# Tuning a nanobody against a PqqD family protein

Target, a PqqD family protein from a hydrothermal vent metagenome: MKDDTCMPMQKQGMISQLVDGEVLILNNQGAEVHQLNEVASLIWSYCDGAHSIDSIALLLLEKYAVSEMQAAKDTAQTVSQFKEKGLLESVDR

Starting nanobody: QVQLVESGGGLVQAGGSLRLSCTASGRTFGIYSMAWFRQAPGKEREFLATVLFRKDITYYMDSVKGRFTISRDKGKNTVYLQMDSLKPEDTAVYYCTALVGDPISQIYWGQGTQVTVSS

The site centres on a target strand running from Val33 to Leu36, followed by Asn37. On one side lie Val19 and the acidic Asp20 and Glu22; on the other, a helix carries Gln81, Phe82 and Lys85. The nanobody's CDR3 pairs with the strand and reaches the helix, its CDR2 faces the acidic patch, and its framework covers target Gly30 and Val33. Numbering is sequential along each chain and follows no antibody scheme.

All structures and outcomes here are computed predictions, with nothing measured in a lab. Each round makes one swap in the parent sequence, the best design so far.

## Round 1: P103F

What happens when phenylalanine replaces proline in CDR3?

Prediction: The modelled interface deteriorates, and the swap is dropped. Binder Pro103 makes a backbone hydrogen bond with target Asn37 and rests against Gln81. The variant cannot be placed reliably, so its contacts offer no explanation.

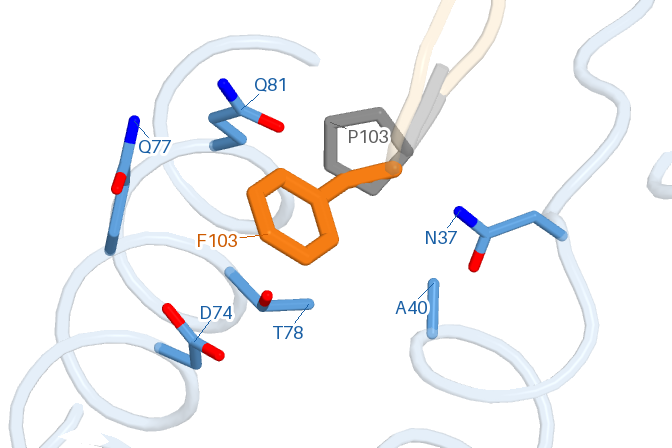
P103F near target Asn37, Ala40 and Gln81, with the old side chain gray, the new one orange and target residues blue. In every panel, a dashed line is a polar contact in that particular model; some don't hold up in repeat predictions, and the text doesn't count them.

## Round 2: I57S

How does a small polar residue fare in place of a CDR2 isoleucine?

Prediction: This is a better predicted binder and becomes the parent sequence. Binder Ile57 lies against target Val19 and Asp20, whereas serine hydrogen-bonds to Asp20, probably a better match for a carboxylate. Binder Arg54 and Lys55 lose their salt bridges to that aspartate, while Arg54 gains one with target Glu22.

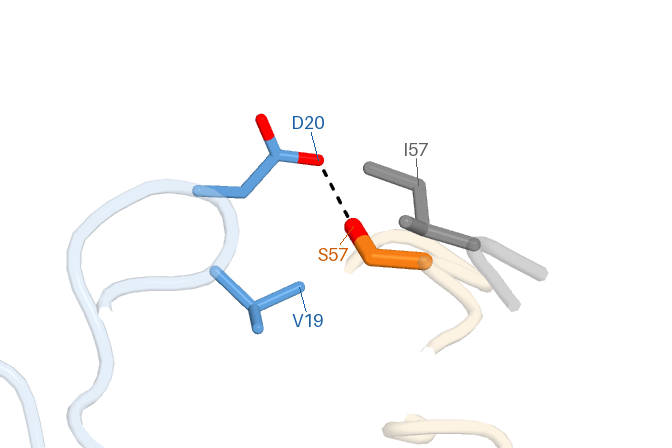
I57S beside target Val19 and Asp20.

## Round 3: S57D

What does a negative charge do at the same position?

Prediction: It is expected to hurt, so serine stays. Aspartate touches target Val19 but replaces the hydrogen bond to Asp20 with a likely repulsion between neighbouring acids. The salt bridge from binder Arg54 to target Glu22 also goes, although binder Lys55 regains its own with target Asp20.

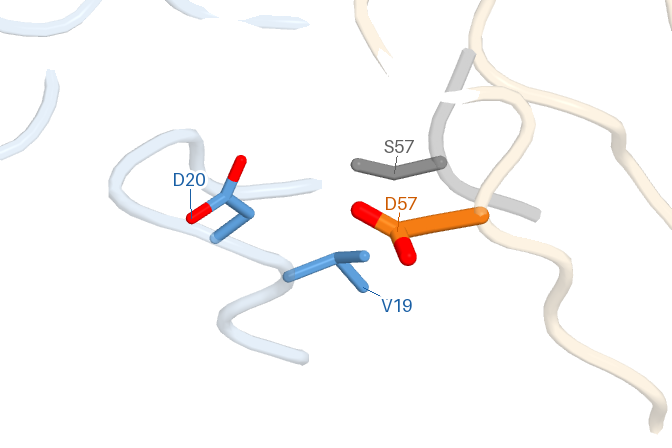
S57D beside target Val19 and Asp20.

## Round 4: L99E

Can glutamate stand in for a CDR3 leucine?

Prediction: The variant is a poorer predicted binder and is set aside. Binder Leu99 sits against target Val33, while glutamate contacts Gln35 instead. Trading a hydrophobic contact for a charge with no evident partner may account for the loss.

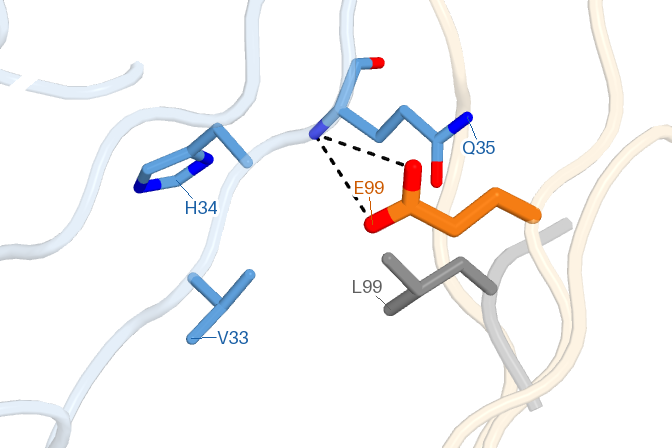
L99E along target Val33, His34 and Gln35.

## Round 5: I104H

What if histidine faces the target helix?

Prediction: The modelled interface deteriorates, and isoleucine remains. Binder Ile104 nestles among target Leu36, Gln81, Phe82 and Lys85; histidine reaches only Gln77 and Gln81. Backbone hydrogen bonds to target Gln35 and Asn37 also disappear, suggesting that an aliphatic anchor holds CDR3 against the strand.

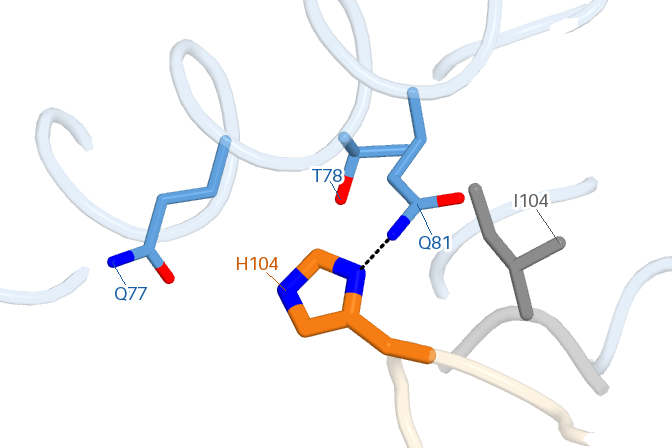
I104H near target Gln77, Thr78 and Gln81, with the old binder laid onto the new pose.

## Round 6: L52R

How does arginine behave beside the acidic patch?

Prediction: The modelled interface holds level, and the parent sequence stands. Binder Leu52 touches target Val19, Leu24 and Gln35, whereas arginine forms salt bridges with Asp20 and Glu22. These gains may be offset by lost hydrogen bonds to target Gln35 and Gly30.

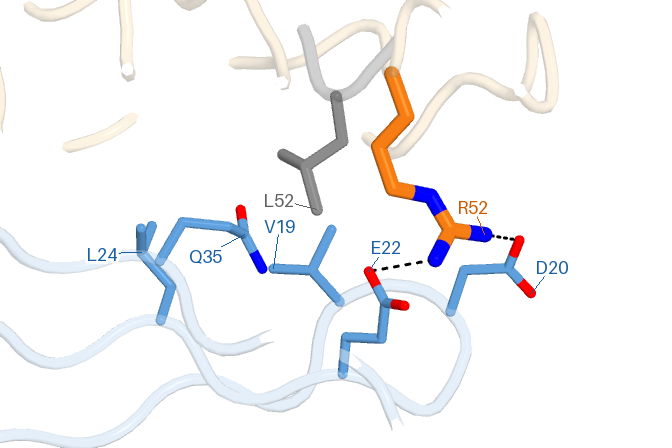
L52R among target Val19, Asp20, Glu22, Leu24 and Gln35.

## Round 7: S33K

What follows when a CDR1 serine becomes lysine?

Prediction: This is a far poorer predicted binder and is discarded. Binder Ser33 hydrogen-bonds to target Gln35, but the lysine variant has no dependable modelled arrangement. Crowding by the long side chain is one possible cause.

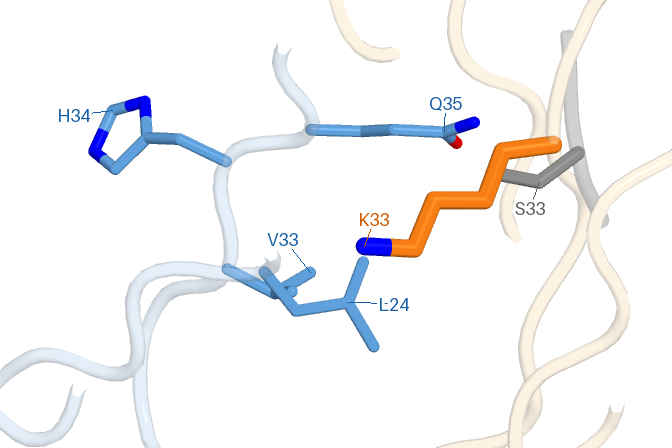
S33K near target Leu24, Val33 and Gln35, with the variant laid onto the parent's pose.

## Round 8: S105L

What does leucine do where CDR3 pairs with the strand?

Prediction: The swap is expected to hurt badly, so serine stays. Binder Ser105 bonds to the backbone of target Gln35 through both its own backbone and its hydroxyl. The variant's placement is uncertain, so blaming the missing hydroxyl or the added bulk remains an inference.

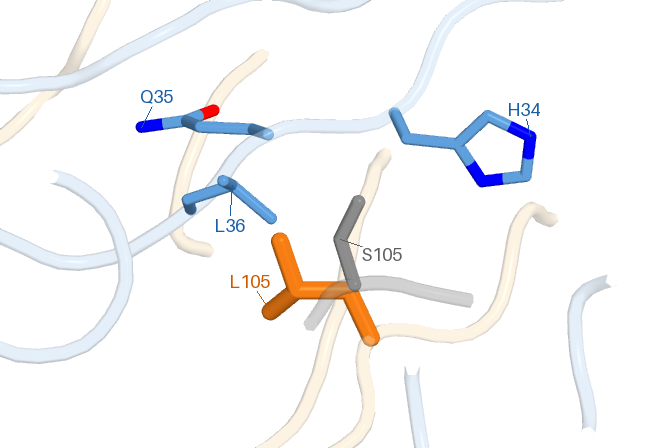
S105L near target His34, Gln35 and Leu36, with the variant laid onto the parent's pose.

## Round 9: D102S

Does the charge on this CDR3 aspartate matter?

Prediction: The modelled interface is essentially unchanged, and the swap is not kept. Both side chains touch target Asn37, which suggests that this contact needs no charge.

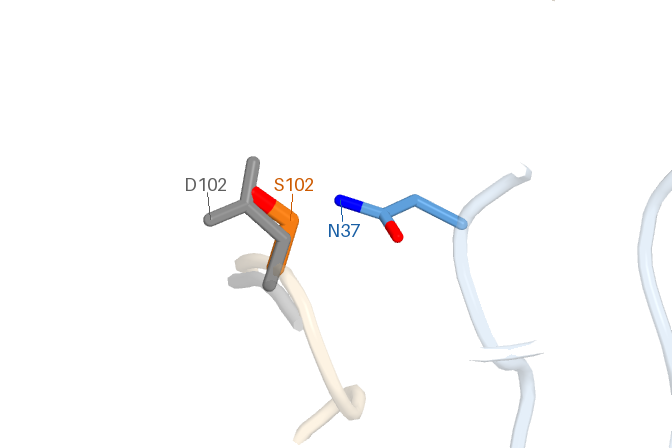
D102S beside target Asn37.

## Round 10: P103S

How does serine compare with the CDR3 proline?

Prediction: It makes a poorer predicted binder, and proline is retained. Serine keeps the backbone hydrogen bond with target Asn37 but loses proline's contact with Gln81. The position may need nonpolar surface as well as backbone pairing.

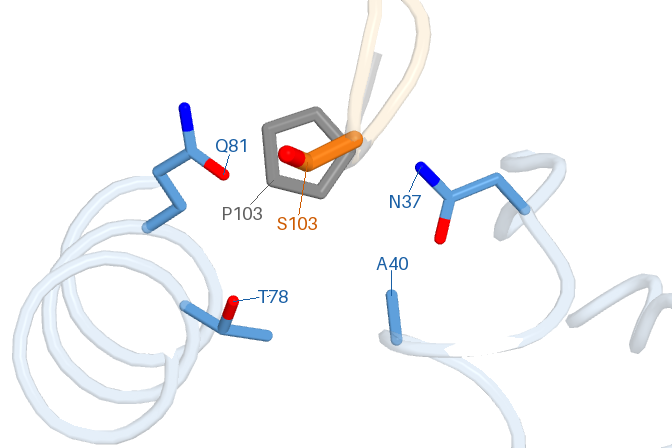
P103S near target Asn37, Ala40, Thr78 and Gln81.

## Round 11: Y32M

What happens when methionine replaces a CDR1 tyrosine?

Prediction: The modelled interface improves, and Y32M joins I57S in the parent sequence. Tyrosine only grazes target Gln35, while methionine settles against Gln35 and Asn37, perhaps because a flexible chain follows this surface better than a ring. Binder Leu99 also gains contact with target Gln35.

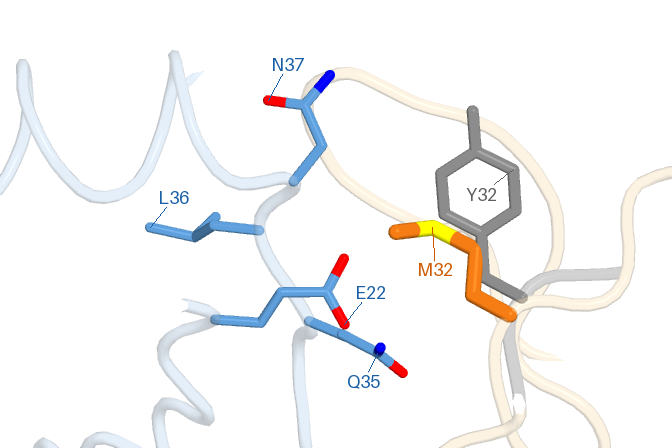
Y32M near target Gln35, Leu36 and Asn37.

## Round 12: S33R

Can arginine take over from the neighbouring serine?

Prediction: The modelled interface deteriorates sharply, so serine remains. Arginine still hydrogen-bonds to target Gln35 and also reaches Val19. Despite some gains elsewhere, binder Phe47 loses its backbone bond with target Gly30, and binder Met32 leaves target Asn37. Together with the lysine result, this suggests that a long, positive side chain here unseats the nanobody.

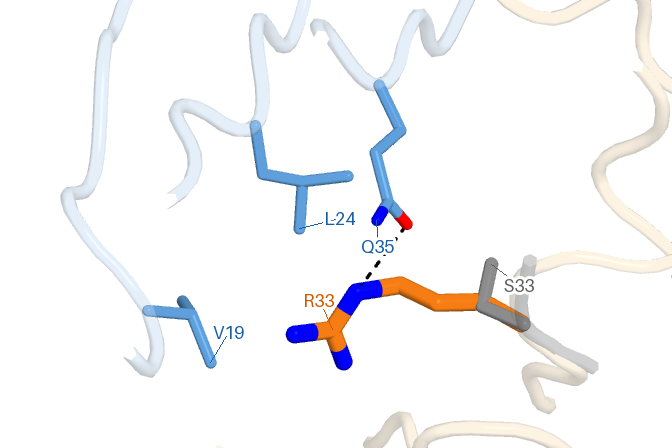
S33R among target Val19, Leu24 and Gln35.

## Round 13: I104V

What does trimming the helix-facing isoleucine by one carbon do?

Prediction: Little difference is expected, and the parent sequence keeps isoleucine. Valine touches the same target residues, Leu36, Gln81, Phe82 and Lys85. Given the histidine result, branched aliphatic character appears to matter more than exact length.

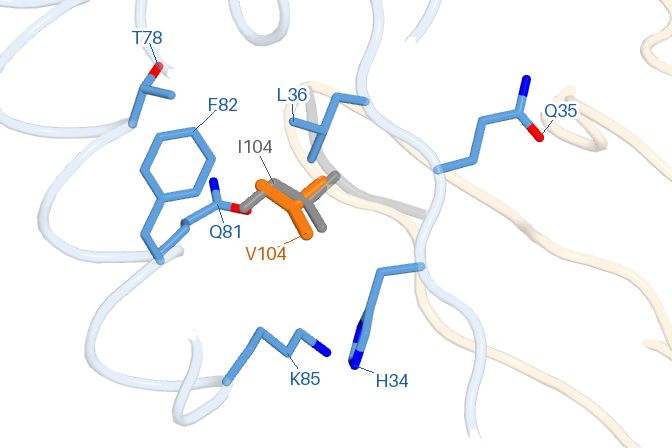
I104V among target Leu36, Gln81, Phe82 and Lys85.

## Round 14: P103F

How does phenylalanine fare in the Y32M/I57S parent sequence?

Prediction: Here it gives a better predicted binder and is carried forward. Binder Phe103 keeps the backbone bond with target Asn37 and exchanges proline's Gln81 contact for a broader patch of Asn37, Val39, Ala40 and Asp74. CDR3 also gains hydrogen bonds to target Asn37 and Lys85.

The same swap is unfavorable in round 1, so its effect appears to depend on Y32M, I57S or both. No variant separates these possibilities.

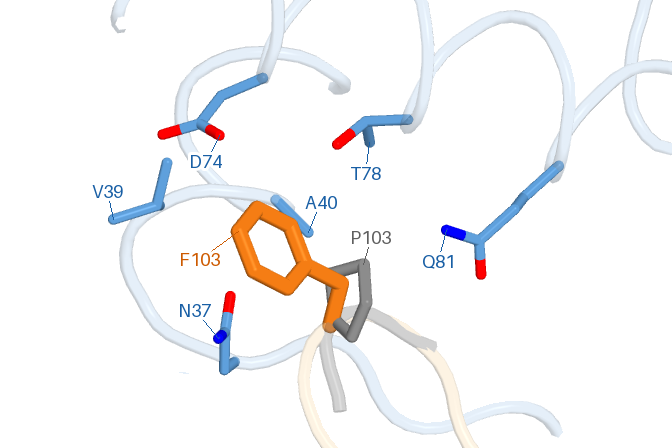
P103F among target Asn37, Val39, Ala40, Asp74 and Gln81.

## Round 15: L99I

Are leucine and isoleucine interchangeable here?

Prediction: The swap is expected to hurt greatly and is dropped. Both residues touch target Gln35, but binder Phe103 loses its backbone bond with target Asn37, and binder Met32 leaves target Leu36. The local contact does not explain so large an effect; branching nearer the backbone may shift CDR3.

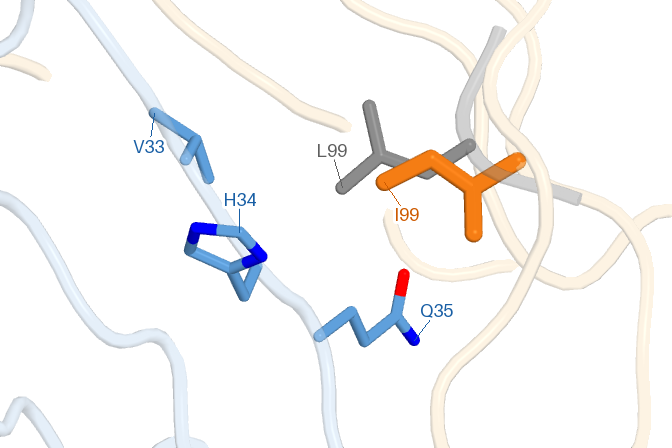
L99I along target Val33, His34 and Gln35.

## Round 16: Q106T

What does threonine do in place of a CDR3 glutamine?

Prediction: The modelled interface is about as good as before, and the swap is not kept. Binder Gln106 has no consistent target partner, while threonine hydrogen-bonds to target Lys85. Such a bond may add little if water can serve equally well.

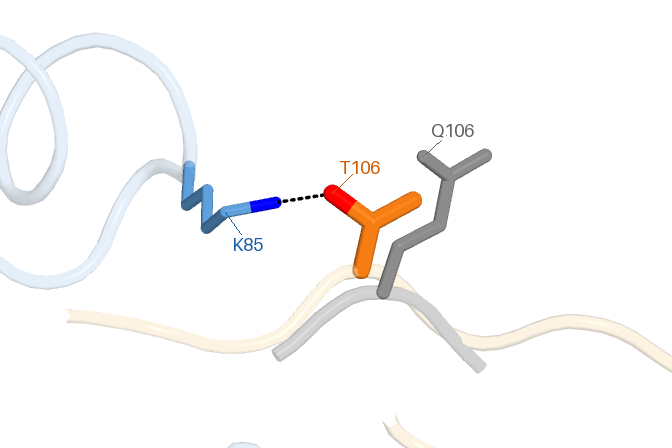
Q106T beside target Lys85.

## What does this target want from a binder?

The best design, Y32M/I57S/P103F, is a far better predicted binder than the start, with a confidently modelled interface.

Final sequence: QVQLVESGGGLVQAGGSLRLSCTASGRTFGIMSMAWFRQAPGKEREFLATVLFRKDSTYYMDSVKGRFTISRDKGKNTVYLQMDSLKPEDTAVYYCTALVGDFISQIYWGQGTQVTVSS

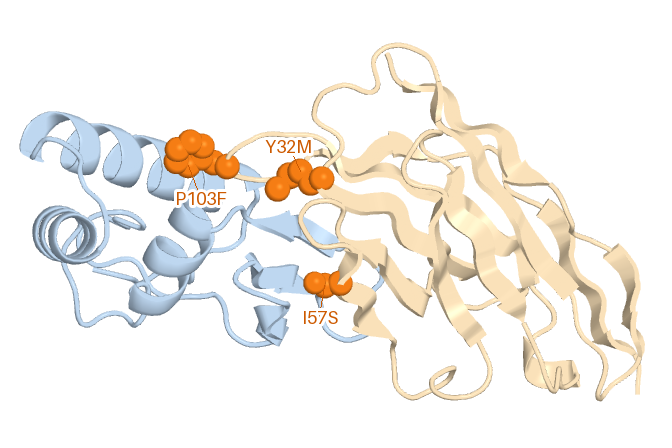
The whole final complex, with the target pale blue, the binder pale orange and the Y32M/I57S/P103F side chains as orange spheres.

The predictions favor a CDR3 whose backbone pairs with target Gln35 and Asn37. On the binder, that goes with serine at 105, isoleucine or valine at 104, and leucine at 99. Phenylalanine is preferred at 103 once Met32 and Ser57 are present.

Around this core, they favor a flexible methionine at binder position 32 and small hydroxyl side chains at 33 and 57, bonding to target Gln35 and Asp20 respectively. Framework Phe37 and Phe47 cover target Val33, although neither is varied here.

The predictions argue against long, positive residues at binder position 33, acids at 57 or 99, isoleucine at 99, serine at 103, histidine at 104 and leucine at 105. An added salt bridge or hydrogen bond does not ensure a predicted gain, particularly when existing backbone bonds are lost.